The target is a PilZ domain-containing protein from Methylobacteriaceae: MADWREAVSRGDRPARTPSPKRFRVMQQGRIVLGPEHLLPCIVRDLSPRGASLRLPRPTALPERFDLVIAGHELRTVAVQLRWQRADFAGVTFLPRD

The starting binder is a nanobody: QVQLQESGGGLVQPGGSLRLSCAASGLTFSRYMFGWFRQAPGKEREFVAMILSLLGATDYADSVKGRFTISRDNGKNTVYLQMDSLKPEDTAVYYCAADRPGVYGPGNLFGRASWGQGTQVTVSS

Structure prediction before any mutation:
């Protein structure tokens, strides 16, 4: 699959047409299910509004949770679950404060 | 302002051990999650380990599982990375990072973690 770092490095930038879509990133993530419970996942793609995730196994997710994205950066974001099917899930990002 | 300072790096032989420290200030330590990352020359920075809040869960990159342990001492506002069974491929600058959930606005979706300056770890015979 294409490496998102390579795509960013090549400068695929719209010239004054600001409608970037999802970027396929395939990045390691962690779903926070509780203070002692992390569920690893793959963040398949990212956009300004949300992400799609692949879980290691079908697991019921709460409607809201924190997602940790730790590839080259450390990012934590609150998310709203929008859909879930088998071991895939779609989420949108939420403001926290 | 959040400040992170790594220490404890150095030169060690293969099979040896080191303990890195990350002293944190300018934050409410218990509310932050922490991670260790590393960057070898000519390579991209990569995730090593993370630890959630106060008594939080940990996770590791596959390449270090069973050899490295992340921990935190909330009384000293310090995060540790115990590195055992070191290999030449662990040679890198190691960085501490801190983040917590926050408000994401139109211009704030990327790069929100605080980072330290790094500490060099060299594993060589």
């Amino acid at each position: 699959m294409a490496d998102w770092r390579e795509a960013v490095s090549r400068g695929d930038r719209p010239a004054r047409t600001p409608s970037p879509k999802r970027f396929r990133v395939m990045q390691q993530g962690r779903i926070v299910l509780g203070p002692e419970h992390l569920l690893p996942c793959i963040v398949r793609d990212l956009s300004p509004r949300g992400a799609s995730l692949r879980l290691p196994r079908p697991t019921a997710l709460p409607e809201r949770f924190d997602l940790v994205i730790a590839g080259h950066e450390l990012r934590t974001v609150a998310v709203q679950l929008r859909w879930q099917r088998a071991d895939f899930a779609g989420v949108t990002f939420l403001p926290r404060d | 302002q959040v400040q992170l300072q790594e220490s404890g790096g150095g030169l060690v032989q293969p099979g040896g051990s080191l303990r890195l420290s990350c002293a944190a200030s300018g934050l409410t330590f218990s509310r932050y999650m922490f991670g260790w990352f590393r960057q070898a020359p000519g390579k991209e920075r990569e995730f090593v380990a993370m630890i959630l809040s106060l008594l939080g869960a940990t996770d590791y990159a596959d390449s270090v599982k069973g050899r490295f342990t992340i921990s935190r001492d909330n009384g000293k506002n310090t995060v540790y990375l115990q590195m055992d069974s070191l290999k030449p491929e662990d040679t890198a600058v190691y960085y501490c990072a801190a983040d917590r959930p926050g408000v994401y606005g139109p211009g704030n979706l990327f790069g929100r973690a605080s980072w330290g300056q790094g500490t060099q770890v060299t594993v060589s015979s």

The binder's framework meets target His72, Glu73 and Leu74, its CDR2 loop covers target Arg30 through Leu38, and its CDR3 loop reaches past target Thr76 toward Phe93 and Arg96. Numbering is sequential along each chain, not an antibody scheme.

All structures here are computed models, and all binding outcomes are predictions drawn from them. Each mutant is compared with the reference, the best design so far.

## Mutant 1: positions 56 and 59

Gly56→Glu/Asp59→Glu has far lower predicted affinity than the reference. In CDR2, Asp59 forms a salt bridge with target Arg30, while Gly56 has no lasting partner. The mutant cannot be placed reliably, so either the longer acid or the added charge could be responsible.

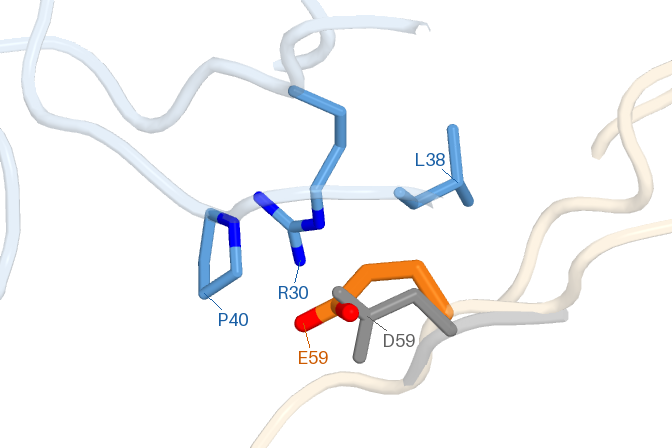
Asp59→Glu overlaid on the earlier pose near target Arg30, Leu38 and Pro40, with the old side chain gray, the new one orange and target residues blue. These views use one predicted model apiece and draw its polar contacts as dashes; a bond that most other predictions lack is treated as absent in the text.

## Mutant 2: positions 55, 107 and 110

Leu55→Gly/Gly107→Pro/Phe110→Ile seems to enhance predicted affinity. In CDR3, previously unengaged position 107 now rests against target Leu46 and Phe93, and position 110 trades a brush with target Arg75 for contact with Arg5. Backbone hydrogen bonds appear from binder Val103 and Gly105 to target Ala78 and Leu94, respectively. Position 55 stays peripheral. Proline may stiffen the loop while adding nonpolar surface, though its effect is not isolated. All three edits are carried forward.

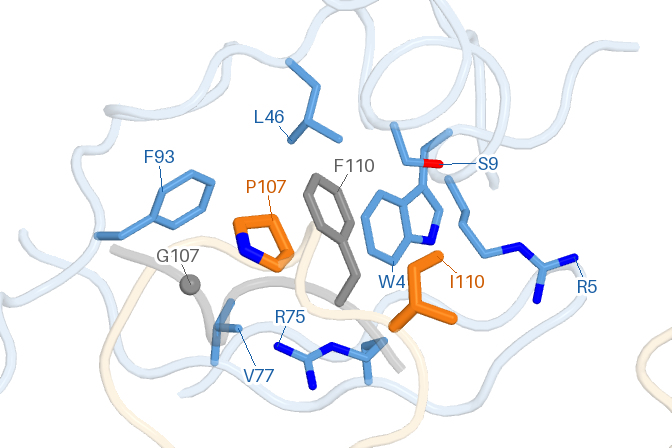
Phe110→Ile and Gly107→Pro near target Arg5, Leu46, Arg75 and Phe93.

## Mutant 3: positions 33 and 110

Met33→Asp/Ile110→Tyr is flagged as probably far looser in the prediction. Met33 in CDR1 lies against target Val68 and Leu74, and binder Ile110 against target Arg5. No dependable complex emerges for the mutant. Burying a charge in that nonpolar patch is a plausible cost, but the tyrosine may contribute.

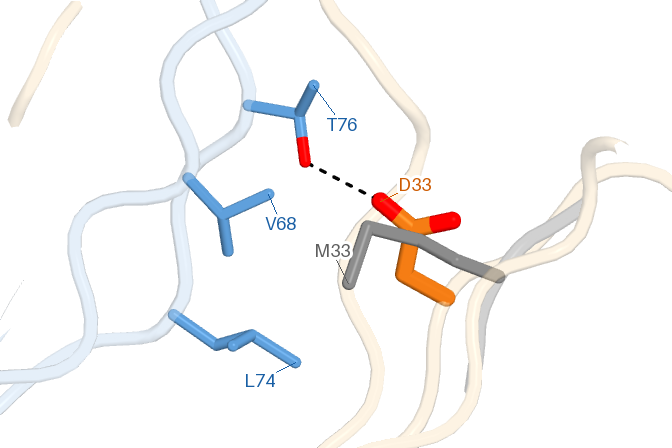
Met33→Asp beside target Val68, Leu74 and Thr76.

## Mutant 4: positions 105 and 109

All told, Gly105→Tyr/Leu109→Val is predicted to bind about as well as the reference, which stays. CDR3 loses its backbone bonds to target Leu94 and Ala78, and position 109 loses only faint contacts. New contacts, from binder Val103 to target Arg96 and binder Tyr104 to target Phe93, may compensate.

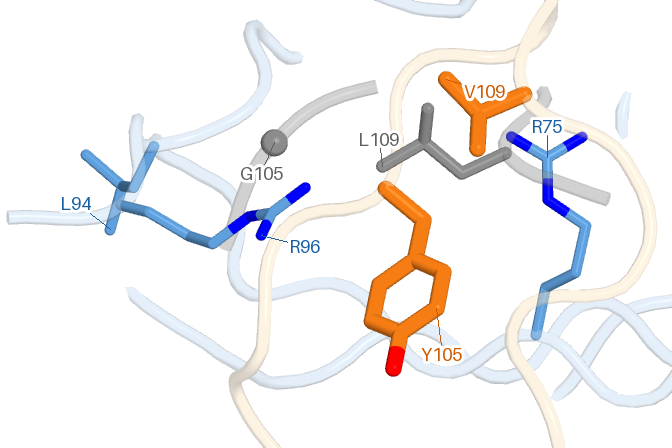
Gly105→Tyr and Leu109→Val near target Arg75, Leu94 and Arg96.

## Mutant 5: positions 55, 100 and 108

For Gly55→Asn/Arg100→His/Asn108→Phe, we'd expect binding to be far weaker than the reference's. Binder Gly55 grazes target Pro35 and Glu36, binder Arg100 grazes target Thr76, and binder Asn108 has no regular partner. With the mutant's placement uncertain, these sparse contacts don't explain the drop.

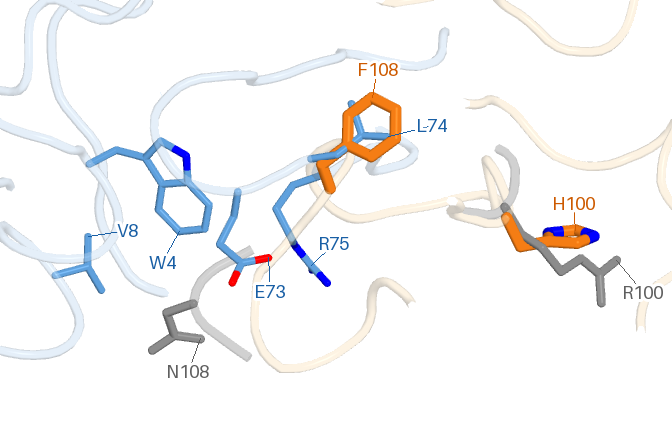
Asn108→Phe and Arg100→His overlaid on the earlier pose near target Trp4, Leu74 and Arg75.

## Mutant 6: positions 54 and 99

The change is Leu54→Lys/Asp99→Thr, and the modelled hold on the target is tighter. Position 99 in CDR3 keeps touching target Leu74 but gives up a hydrogen bond to the Thr76 backbone, while binder Ala113 gains a backbone bond with target Leu74. A neutral side chain may suit that leucine better than a charged one. Position 54 only skims target Pro35 either way. Both edits are kept.

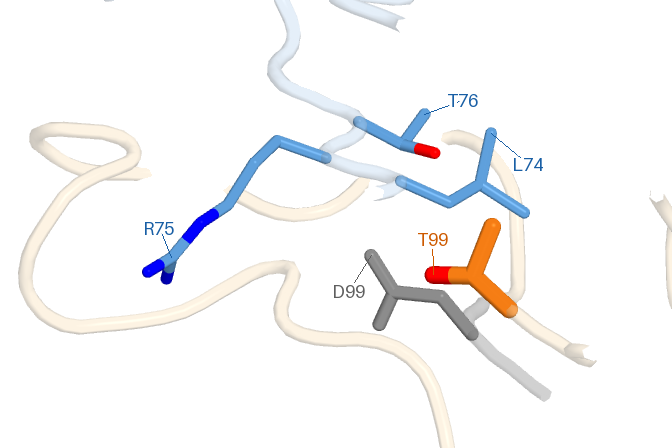
Asp99→Thr beside target Leu74, Arg75 and Thr76.

## Mutant 7: positions 52 and 56

Leu52→Phe/Gly56→Lys has lower computed affinity than the reference. In CDR2, phenylalanine meets target Val32 and Leu38 just as leucine does, and the lysine only brushes target Glu36. Binder Met50 loses target Arg30 and Leu38, suggesting that the larger ring may crowd its neighbor.

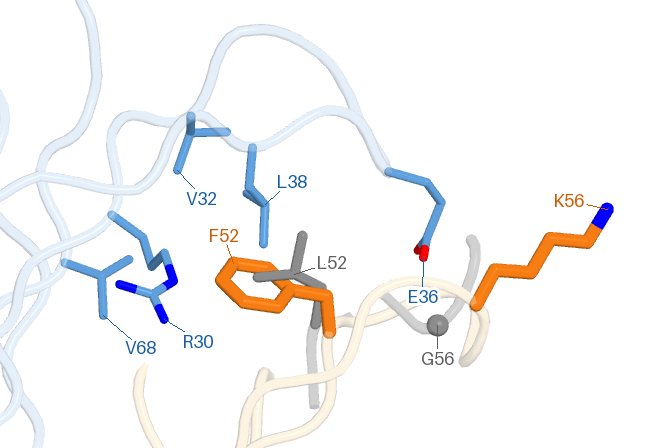
Leu52→Phe and Gly56→Lys near target Val32, Glu36 and Leu38.

## Mutant 8: positions 109 and 112

Leu109→Thr/Arg112→Asn seems to leave predicted affinity intact, and the reference stays. Asn112 in CDR3 still touches target Arg75 without setting a positive charge beside it. That relief may be offset by losing the backbone bond between binder Ala113 and target Leu74. Position 109 remains unengaged.

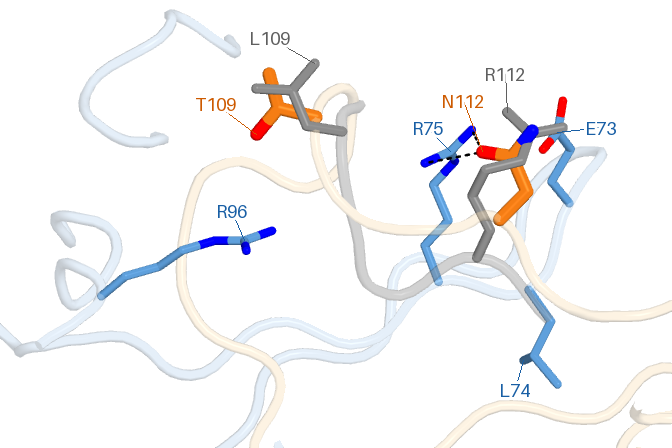
Arg112→Asn and Leu109→Thr near target Leu74, Arg75 and Arg96.

## Mutant 9: positions 101 and 111

The prediction flags Pro101→Leu/Gly111→Asn as probably tighter than the reference. In CDR3, proline hardly reaches target Asp66 and Thr76, whereas leucine settles against both and against Val32, perhaps filling spare room. Binder Asn111, like the glycine before it, hydrogen-bonds to the backbone of target Thr76. Although binder Ala113 loses its bond to target Leu74, both edits go forward.

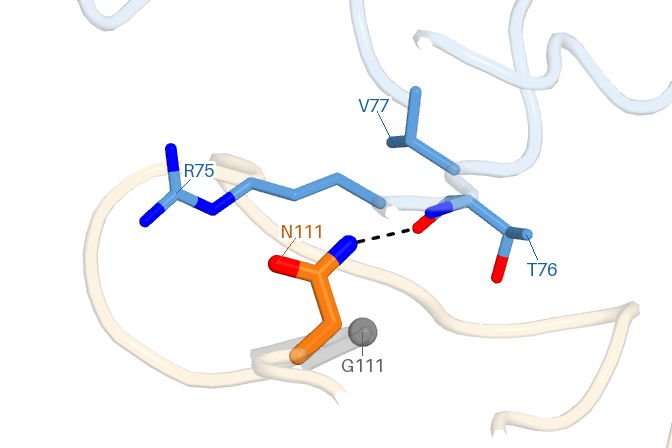
Gly111→Asn beside target Arg75, Thr76 and Val77.

## Mutant 10: positions 103 and 108

All told, Val103→Tyr/Asn108→Gly is predicted to bind more strongly. These CDR3 positions keep their roles, with 103 bonding through its backbone to target Ala78 and 108 skimming target Arg75. Binder Phe47 gains target Arg30, and binder Pro107 loses a backbone bond to target Arg75. The contacts offer no clear explanation. Both edits join the reference.

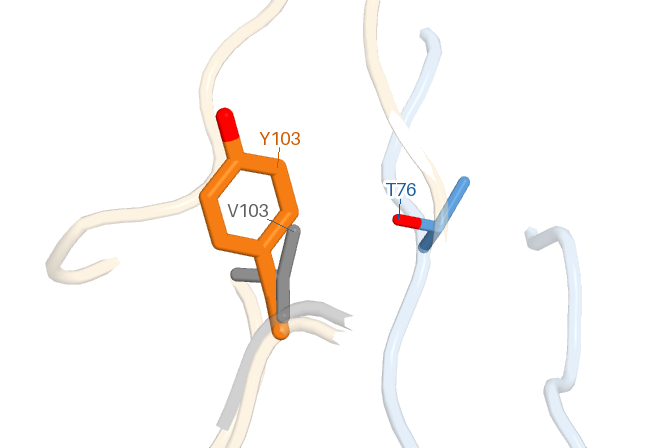
Val103→Tyr near target Thr76.

## Mutant 11: positions 105 and 107

For Gly105→Glu/Pro107→Leu, we'd expect far weaker binding. In the reference, binder Pro107 nestles among target Trp4, Ile69, Arg75 and Phe93, and binder Gly105 bonds to the backbone of target Leu94. Neither replacement holds a contact, and neighboring loop residues let go of target Ala78 and Phe93. Leucine is nonpolar too, so proline's shape may be what matters.

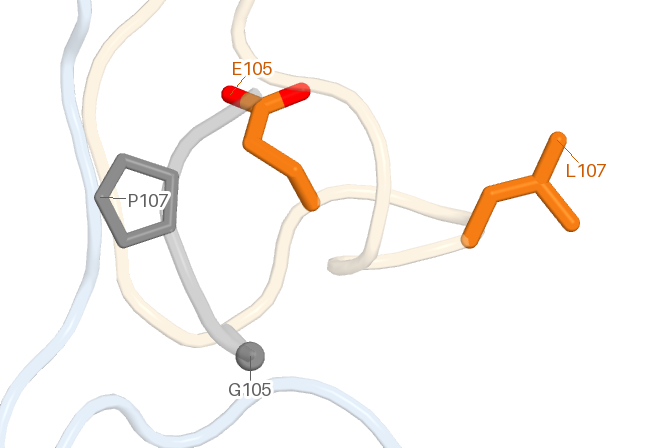
Pro107→Leu and Gly105→Glu, with no target residue close enough to draw.

## Mutant 12: positions 55, 107 and 109

With Gly55→Gln/Pro107→Gln/Leu109→Ile, the modelled hold is looser. Polar, flexible Gln107 makes none of proline's contacts, and position 55 remains marginal. Binder Ile109 now reaches target Phe93 and binder Ile110 meets target Arg75 and Val77, a rearrangement that apparently falls short of replacing them.

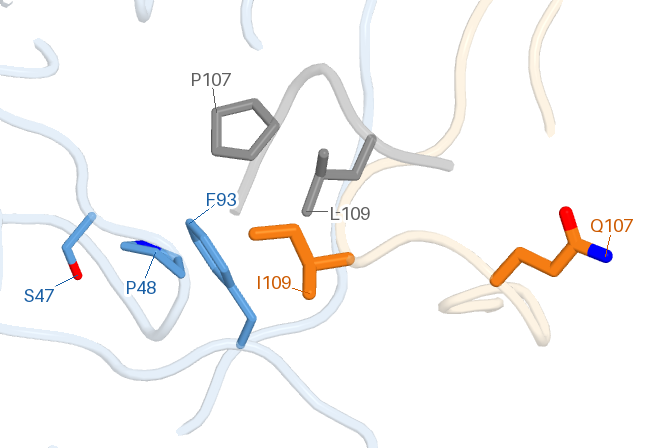
Pro107→Gln and Leu109→Ile near target Ser47, Pro48 and Phe93.

## Mutant 13: positions 106 and 107

Pro106→Ser/Pro107→Gly has lower predicted affinity than the reference. Both CDR3 prolines lean on target Phe93, whereas their replacements merely graze target Arg96. Binder Tyr103 also loses its backbone bond to target Ala78. Only the prolines change here, which supports a role for the pair as a rigid, nonpolar loop tip.

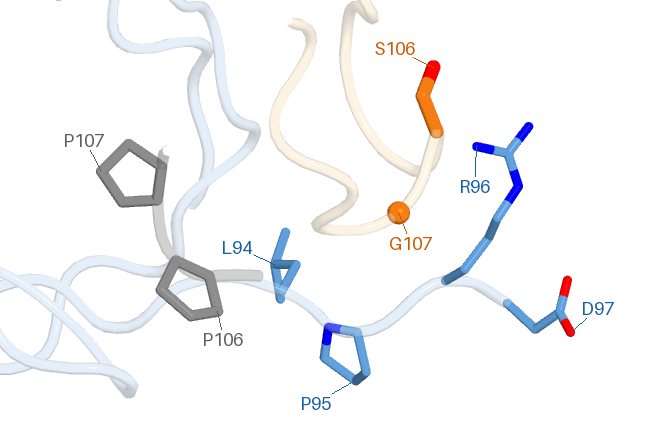
Pro107→Gly and Pro106→Ser near target Leu94, Pro95 and Arg96.

## Mutant 14: positions 103 and 112

Tyr103→Trp/Arg112→Met seems to diminish predicted affinity. Methionine removes the like-charge pairing with target Arg75, but tryptophan touches target Ala78 without the former backbone bond. The binder shifts, and its Leu101 leaves target Val32, Asp66 and Thr76. The bulkier ring may cost more than the charge relief returns.

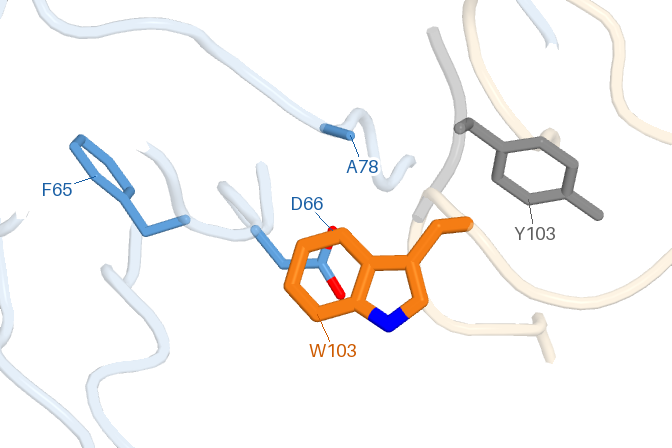
Tyr103→Trp near target Phe65, Asp66 and Ala78.

## Mutant 15: positions 105 and 106

Gly105→Phe/Pro106→Leu is flagged as probably looser in the model. The CDR3 tip loses glycine's bond to target Leu94 and proline's contact with target Phe93, and neither new residue finds a partner. Since mutant 4 tolerates an aromatic residue at 105, losing the proline may be the larger problem.

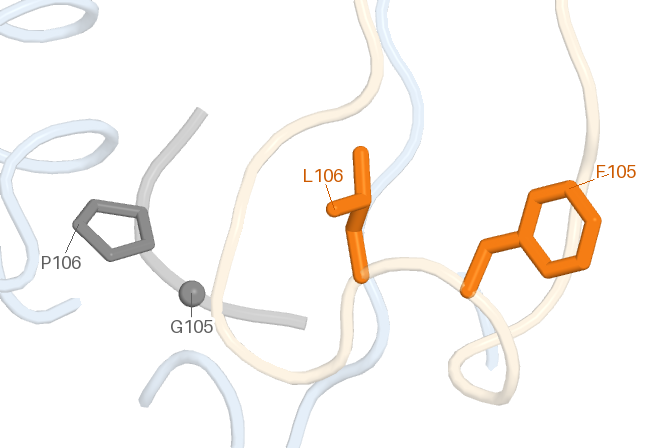
Gly105→Phe and Pro106→Leu, with no target residue near enough to show.

## Mutant 16: positions 52, 109 and 111

All told, Leu52→Met/Leu109→Ile/Asn111→Ile is predicted to bind far more weakly. Local contacts explain little: binder Met52 still meets target Val32 and Leu38, binder Ile111 still bonds to target Thr76, and position 109 makes only glancing contact. However, the binder shifts, parting its Phe47 and Tyr60 from target Arg30 and breaking its backbone bond to target Ala78.

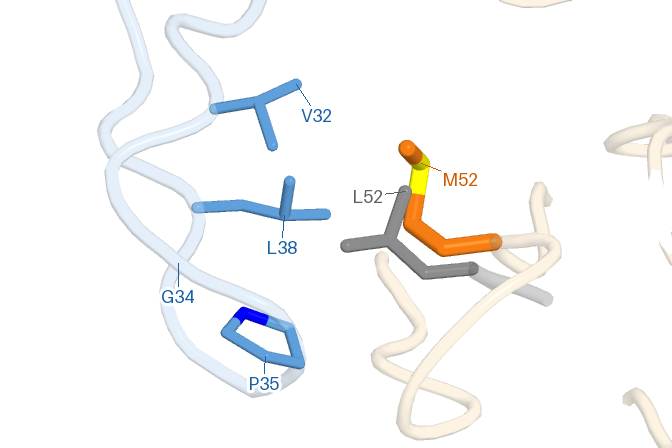
Leu52→Met beside target Val32, Pro35 and Leu38.

## Mutant 17: positions 55 and 106

For Gly55→Phe/Pro106→Ser, we'd expect weaker binding than the reference's. Phe55 in CDR2 gains firmer contact with target Pro35, but binder Ser106 abandons target Phe93, and binder Leu101 loses its partners. The CDR3 losses plausibly outweigh the gain.

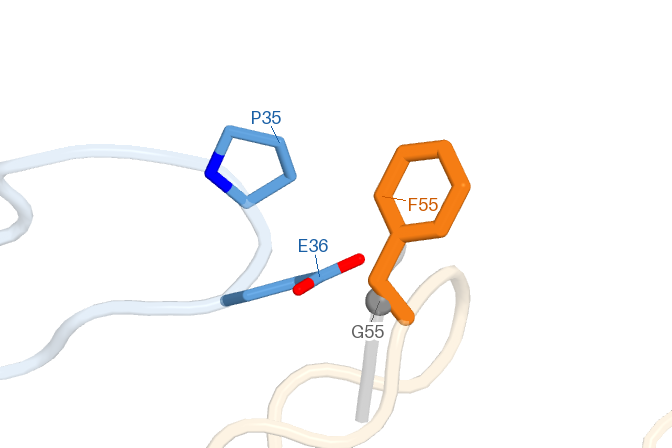
Gly55→Phe beside target Pro35 and Glu36.

## What this target wants

The best design overall is mutant 10, with a confidently modelled interface and far better predicted binding than the start: QVQLQESGGGLVQPGGSLRLSCAASGLTFSRYMFGWFRQAPGKEREFVAMILSKGGATDYADSVKGRFTISRDNGKNTVYLQMDSLKPEDTAVYYCAATRLGYYGPPGLINRASWGQGTQVTVSS

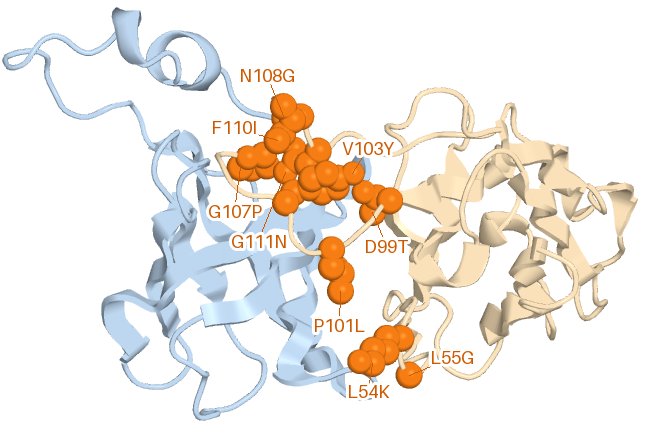
The final complex, with the target pale blue, the binder pale orange and side chains that differ from the start as orange spheres.

The predictions favor an uncharged, largely nonpolar center, with binder Met33, Phe37, Met50, Leu52, Thr99 and Leu101 covering target Val32, Leu38, Val68 and Leu74. Complementary charges flank it, pairing binder Asp59 with target Arg30 and binder Arg45 with target Glu73.

In CDR3, they favor prolines at 106 and 107 against target Phe93, along with hydrogen bonds from binder positions 103, 105 and 111 to the backbone of target Ala78, Leu94 and Thr76, respectively. Binder positions 109 and 112 appear to allow some variation.

The predictions argue against replacing either proline, since every mutant that does so fares worse. They also caution against a charge at binder position 33, a longer acid at 59, replacing leucine at 52, and tryptophan at 103, although each of these edits is seen only alongside others.